# Interface replacements in a minibinder against 4-hydroxy-tetrahydrodipicolinate synthase

The starting design is a 92-residue helical minibinder that lays its second and third helices across a surface of 4-hydroxy-tetrahydrodipicolinate synthase made mostly of loops.

Target sequence: MSFRGSYTVCVTPFDAEGRVDLDSLRRYVDWQIAEGVHGLIPLGSTGEFLSLTRDERAAVAETVITQTAGRVPVLIGTAAEWTDEAVALSREAESLGADGVMLVPPYYSSPTEAELVAHFTKVAEALSIPVMLYNNPFTANVDLSAALVGRLSQVDNISYIKDTSKNVHRVTELLEACQGRMTVFAGYYPWESYLAGAEGYSSVMSNIAPRLSADMFTRTVDGSGEGRAIYLRCLPLINALAGDLYVSATKAAMGMVGQPMGDPRPPRLPLPEAKRAELHAILTDLGLLAEA

Starting design: LEEYRKLLKEYQRRLQAFKDDPSPDPAKVAKLYREAHTTAYALQRATKRNPDDSDLYPKAKELLRQYDELLDEMREFQKKVIKRKAEEEANN

Modelled complex:
Amino acid sequence: MSFRGSYTVCVTPFDAEGRVDLDSLRRYVDWQIAEGVHGLIPLGSTGEFLSLTRDERAAVAETVITQTAGRVPVLIGTAAEWTDEAVALSREAESLGADGVMLVPPYYSSPTEAELVAHFTKVAEALSIPVMLYNNPFTANVDLSAALVGRLSQVDNISYIKDTSKNVHRVTELLEACQGRMTVFAGYYPWESYLAGAEGYSSVMSNIAPRLSADMFTRTVDGSGEGRAIYLRCLPLINALAGDLYVSATKAAMGMVGQPMGDPRPPRLPLPEAKRAELHAILTDLGLLAEA
Amino acid sequence: LEEYRKLLKEYQRRLQAFKDDPSPDPAKVAKLYREAHTTAYALQRATKRNPDDSDLYPKAKELLRQYDELLDEMREFQKKVIKRKAEEEANN
């Protein structure tokens, strides 16, 4: 089984009262698929999973899986600090029909390598579906080294990694350490990562411009050479979405392209006006603004 | 392994029946996809647990490739089914 291409790390829509808006989520799923996204990943960091109750996470997972109805792969974010909770969330996602799960390491503590192996192995052994590791040393206290990932890849359904180390050479290191057992998704630097052998992109910009993000993959792997031009055209958007305000920026930009998702939940705030003006100019240049 | 081959043929037959249906139910197509997906991952895990069977391993890899093609075919078919239903509702 092969997950490949541009996968949107989905936001979670909130209404004016700050409640999860499942109707907007259903429309968003249909829109993403109509635009040609290769897969969907709800309930990651971009989905604000840390600001959702357990019941809200379950409702979001069920809604995305059911609305997608098998049109593209769906990977559910099931990370938790406590291993038994990560297992329970992952089993629930599988029972709802998820194609896979994605987990960042325990993010508050600083687990040892042995603790990381035990944690991810227990999650993987509870499932029949694939596990995507998510390495992000800027949001968790650990960096999943290529050697550790190589060890983890020997568990038969730990077969994907999203790498956000911001080091494109890590793609090469991961592929060498895993000996064909692991598919690498870029978390950052998608085009360079594709050239290094990554086969996917866990894309924040795909919330706003799913077709451009999908075409970037397709035009790189088809040998046309056009993927670089798409990437360079998208770089202002990718860079404007980077940094600590990325959820607020993503939701603001989605509103500007006609896909209103509300503001993020506290402690995040609505995007400052100066940043909104920057995004608006970028989306104008891309031709993505919704008609007034 | 032979059980997985029989299931593959059964899933292919059921998909063809939906393709022959002038108005297939998207929920039932999604259920078929989920059944086939579950079976394919069970085969994949069993294959990785027994890598030293040099005669059986190439046959299991070929069968997995056939499941991968079937799952992709089911996804593409479901896109057509849902698009057609949306167009029919817009015309009412």

All structures and binding outcomes here are computed predictions, not measurements.

Binder helix 2 runs from target A69 and G70, past D99 and P130, to D156, which forms salt bridges with binder R45 and R49. Helix 3 covers the target loop from A69 to P73. Both helices touch the target's N-terminal residue, M1.

## The two ends and the middle of the interface

The first mutant combines P51I and I82V. Binder P51, in the loop after helix 2, has no stable contact with the target, while I82 on helix 3 rests against target R71. Applied to the starting design, the pair is predicted to benefit binding.

Binder I51 now reaches target R181, and V82 still meets R71. Binder K48 shifts its backbone hydrogen bond from target D156 to R181, binder D68 gains a hydrogen bond to target S2, and binder K79 touches target I33. The new loop contact is a plausible source of the gain, although neither replacement is tested alone. Both are carried forward.

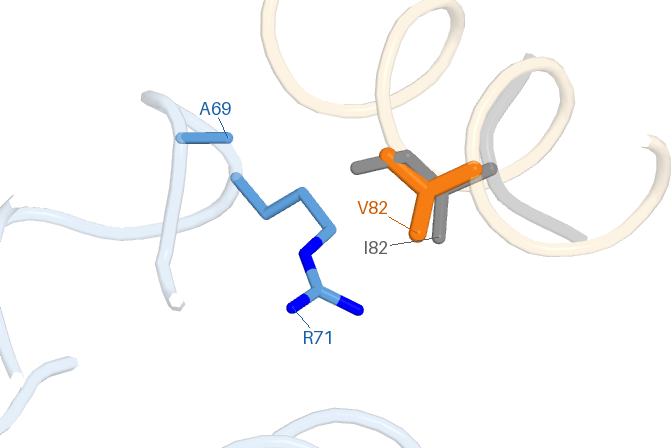
I82V beside target A69 and R71, with the old side chain in gray, the new one in orange and target residues in blue. In every panel, a dashed line is a polar contact in that particular model; the text follows the consensus of the predictions, so the two can differ.

The next mutant carries A40M and D68E. Binder A40 only grazes target M1, whereas D68 lies against M1 and hydrogen-bonds to the backbone and side chain of target S2. Introduced into the best design so far, the pair produces a predicted loss in binding.

M40 contacts target S2, and E68 bonds to the backbone of M1 and S2 but not to the serine side chain. Binder Q44 loses touch with M1. Two longer side chains may crowd the target's N-terminus, though their effects cannot be separated. Neither is kept.

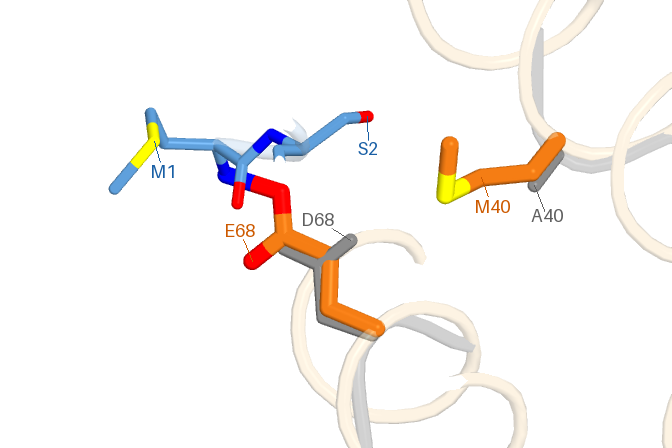
D68E and A40M beside target M1 and S2.

H37W replaces a helix 2 histidine that touches target M1 and hydrogen-bonds to target D99. With this replacement, the binder is expected to fall far short of the best design so far.

The tryptophan touches target I129 and P130 as well as M1 and D99, but neither it nor binder Y33 hydrogen-bonds to D99. Binder A30 and Q44 also lose their contacts with target A69 and M1, respectively. The large ring probably gains its own contacts at the expense of how the helix sits, and it is dropped.

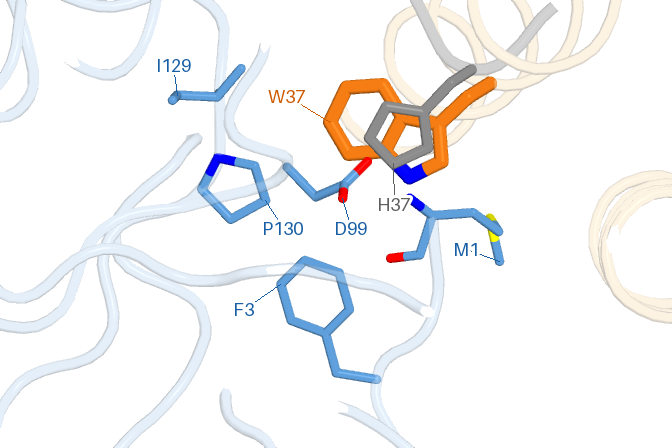
H37W among target M1, F3, D99, I129 and P130.

Y33I removes a binder tyrosine that rests on target G70 and hydrogen-bonds to D99. Versus the best design so far, this mutant is predicted to bind better.

The isoleucine only brushes G70. However, binder R75 gains a hydrogen bond to the G70 backbone, and binder A40 settles against target M1 as Q44 loses that contact. A smaller side chain may let both helices seat more favorably, outweighing the lost hydrogen bond. Y33I is carried forward.

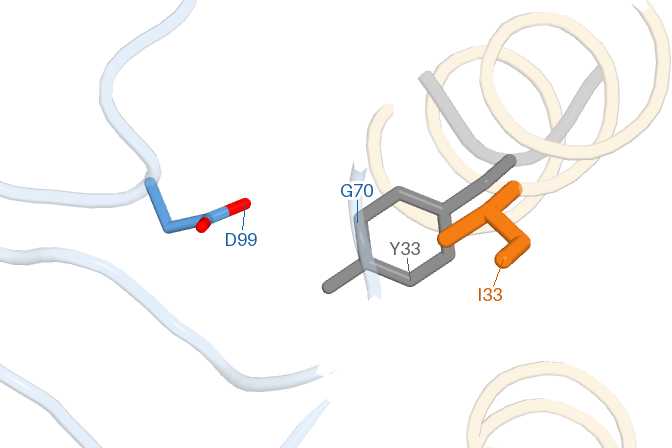
Y33I beside target G70 and D99.

## The connecting loop and the face of helix 2

I51W enlarges the binder loop residue that lies against target G180 and R181. It is expected to weaken the complex greatly. The mutant cannot be placed reliably on the target, so its contacts are unknown. An indole ring may be too bulky for this spot, and isoleucine stays.

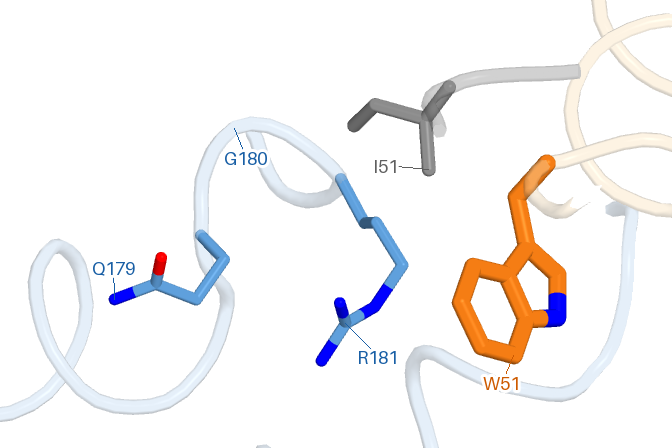
I51W beside target Q179, G180 and R181.

R45F and K79R are made together. Binder R45 lies along target D156 and N157, forming a salt bridge with the aspartate, and binder K79 touches target I33 and R71. The computed result is a large regression from the best design so far, with no dependable binding geometry. Placing a nonpolar ring against polar residues seems more disruptive than exchanging lysine for arginine, but this mutant does not isolate either change. Both are discarded.

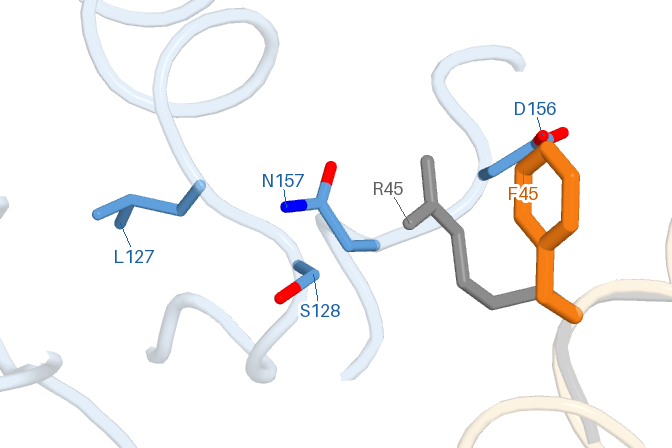
R45F, overlaid on the earlier design's pose, with target L127, S128, D156 and N157.

Another mutant pairs I33R with H37W. Binder I33 lightly touches target G70, and H37 contacts target M1 and D99. Together the replacements are predicted to be highly detrimental to binding, and the binder's position becomes uncertain. H37W is already strongly unfavorable on its own, so the result shows only that arginine does not rescue it. Neither is retained.

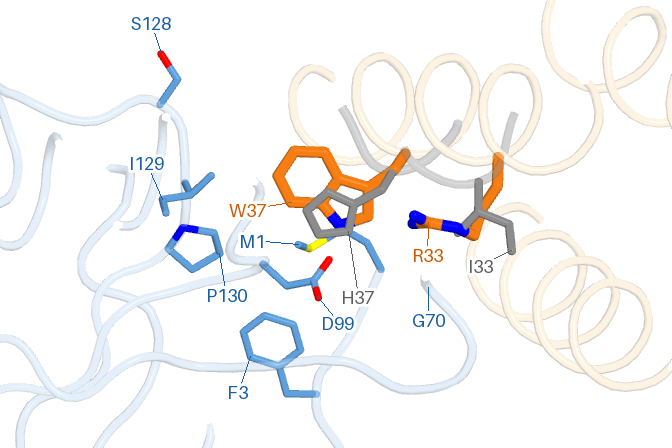
H37W and I33R with target residues including M1, G70, D99 and P130.

Y41I alters a binder tyrosine that spans target M1, S128, I129, P130 and N157. In the best design so far, it produces a large loss in modelled binding. No trustworthy complex emerges, but a short, branched side chain is unlikely to cover the patch that the aromatic ring does. Tyrosine stays.

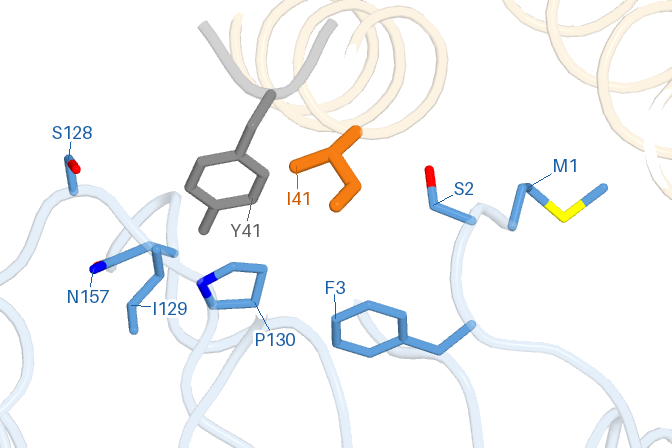
Y41I with target residues including M1, S128, I129, P130 and N157.

I51Q puts a polar amide where the binder's isoleucine meets target G180 and R181. With glutamine there, the binder is predicted to underperform the best design so far by a wide margin. Its placement is unresolved, and the replacement is dropped. Taken with I51W, this suggests that the position suits a compact, nonpolar side chain.

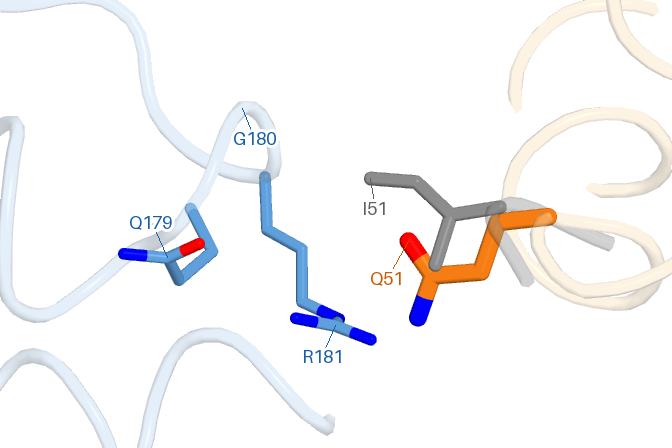
I51Q, overlaid on the earlier design's pose, with target Q179, G180 and R181.

Q44L and I51T change a binder glutamine that skims target M1, S159 and Y160, along with the same loop contact to target G180 and R181. Compared with the best design so far, the mutant is predicted to bind far worse, and its contacts cannot be assigned. Threonine keeps isoleucine's branching but is smaller and more polar, while leucine gives up side-chain hydrogen bonding. Either could be responsible, and neither is kept.

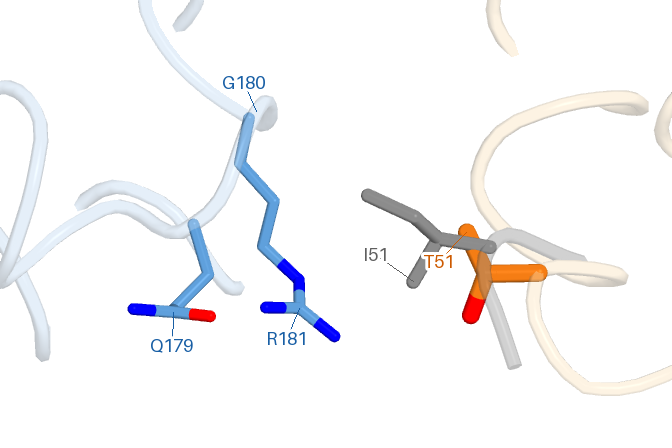
I51T, overlaid on the earlier design's pose, with target Q179, G180 and R181.

## Around target D99, D156 and the N-terminus

Y41F and R75E come together. The first removes the hydroxyl from the binder ring that covers target M1 and P130. The second reverses the charge of a helix 3 arginine that lies along target R71 to P73, bonds to the G70 backbone and forms a salt bridge with D99. The pair is expected to weaken the complex severely.

No reliable arrangement is found. Repulsion between the new glutamate and target D99 is a reasonable explanation, but the missing hydroxyl may also matter. Both replacements are discarded.

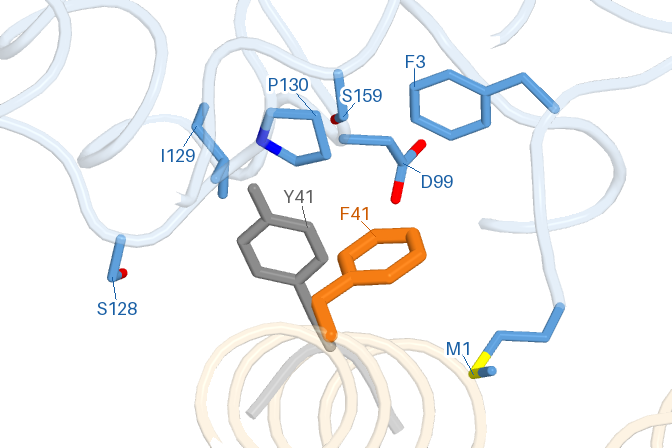
Y41F with target residues including M1, D99, I129 and P130.

D68M replaces the binder aspartate that hydrogen-bonds to the backbone of target M1 and S2 and to the S2 side chain. The prediction is a steep regression, with no settled position for the binder. Methionine cannot reproduce that polar network. As the glutamate-containing mutant also ranks lower, a short carboxylate appears to suit this site, and D68 stays.

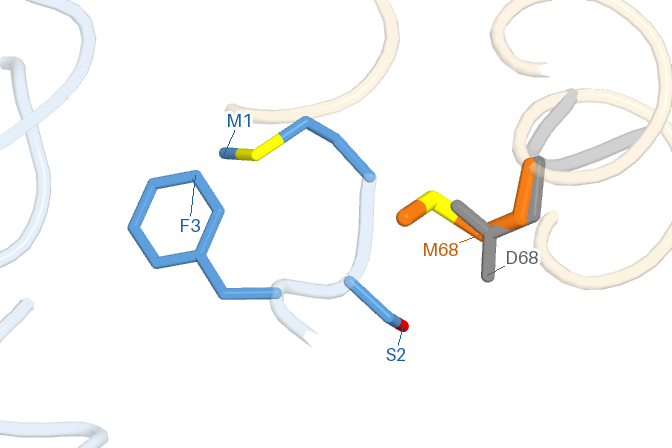
D68M, overlaid on the earlier design's pose, with target M1, S2 and F3.

R45H changes only the binder arginine that meets target D156 and N157. Applied to this binder, it is predicted to be very harmful to binding. The modelled complex is too uncertain to interpret, but histidine is shorter and mostly uncharged, so it probably cannot engage this loop as arginine does. It is not kept.

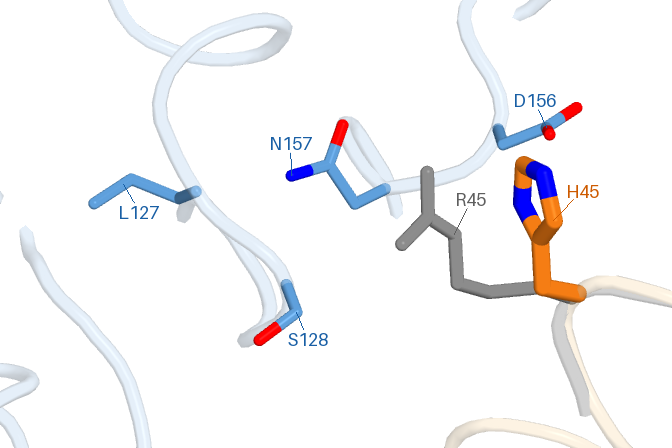
R45H, overlaid on the earlier design's pose, with target L127, S128, D156 and N157.

R45Q presents a flexible, neutral amide to the same target residues, D156 and N157. Introduced into the best design so far, it produces a large predicted loss, again without a credible placement. Polarity alone appears insufficient. All three alternatives at this position are consistent with a need for arginine's reach, its charge or both, and R45 stays.

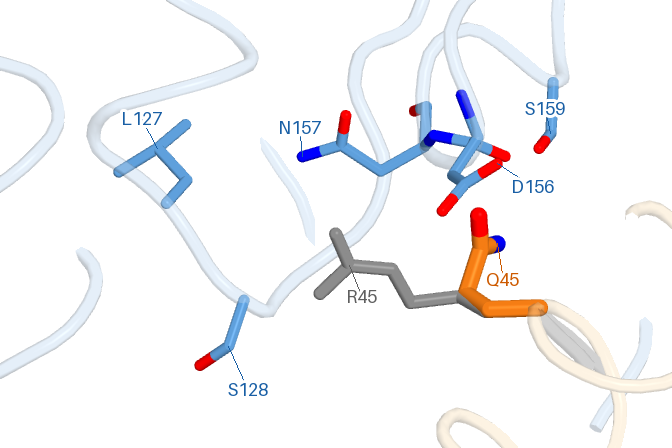
R45Q, overlaid on the earlier design's pose, with target L127, S128, D156, N157 and S159.

H37T shortens the binder side chain that rests against target M1 and D99. With threonine included, the binder is expected to outbind the best design so far.

T37 touches only M1, and binder Y41 now hydrogen-bonds to target D99. Binder R45 gains contact with target S128 and a hydrogen bond to its backbone while giving up the D156 salt bridge, so that bridge alone is unlikely to explain the preference for arginine. The smaller residue probably gives Y41 room to reach D99, which also fits the poor result with tryptophan. H37T is carried forward.

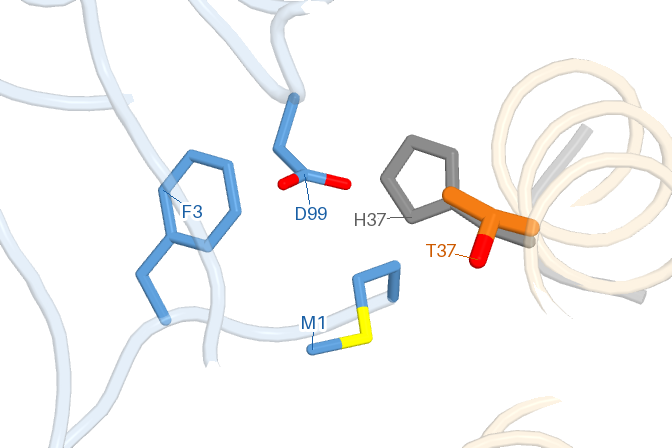
H37T beside target M1, F3 and D99.

A40S adds a hydroxyl to the binder alanine that sits against target M1. Versus the best design so far, the mutant is predicted to bind about equally well. The serine hydrogen-bonds to the M1 backbone, but binder Y41 loses its bond to the side chain of target D99. The two changes may cancel, and alanine is retained.

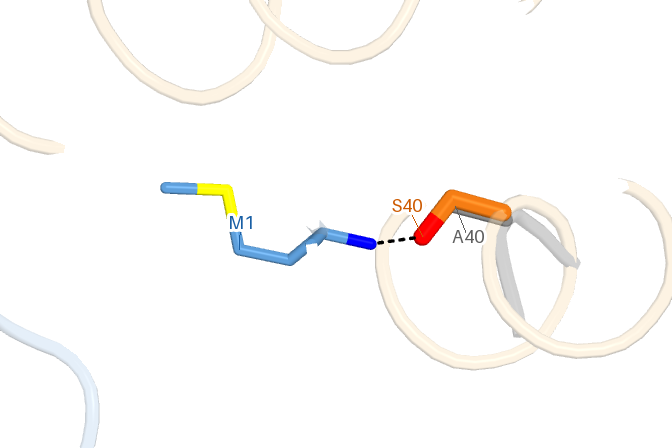
A40S beside target M1.

## The interface as a whole

The best design overall carries Y33I, H37T, P51I and I82V. It is predicted to bind far better than the starting design, and its interface is modelled with confidence.

Final design: LEEYRKLLKEYQRRLQAFKDDPSPDPAKVAKLIREATTTAYALQRATKRNIDDSDLYPKAKELLRQYDELLDEMREFQKKVVKRKAEEEANN

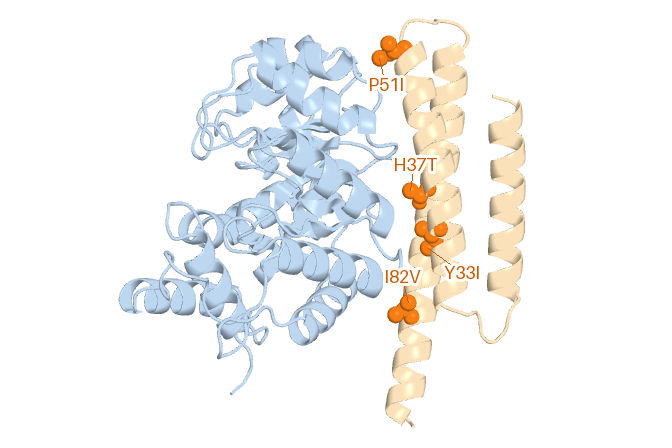
The final complex, with the target in pale blue, the binder in pale orange and side chains that differ from the start as orange spheres.

At the center of the site, the predictions favor a binder tyrosine at 41, covering target M1, I129 and P130 and hydrogen-bonding to D99. They favor modest side chains along the same helix face: isoleucine at 33, threonine at 37, and alanine or serine at 40. The target's N-terminus is best met by an aspartate at binder position 68, with Q44 and L71 also contacting M1.

On one flank, the favored binder keeps an arginine at 75 to lie along target R71 to P73 and pair with D99. On the other, it keeps an arginine at 45 against target S128, D156 and N157, and a compact nonpolar isoleucine at 51 against G180 and R181. Nearby, binder K48 hydrogen-bonds to the target backbone, while binder R49 and D52 form salt bridges with target D156 and R181, respectively, although these three binder positions are not varied.

The predictions disfavor a bulky ring at binder position 37, isoleucine in place of the ring at 41, shorter neutral residues at 45, very large or polar residues at 51, and a nonpolar residue at 68. An acidic residue at 75 and longer side chains at 40 and 68 also look unfavorable, though that evidence comes from paired replacements.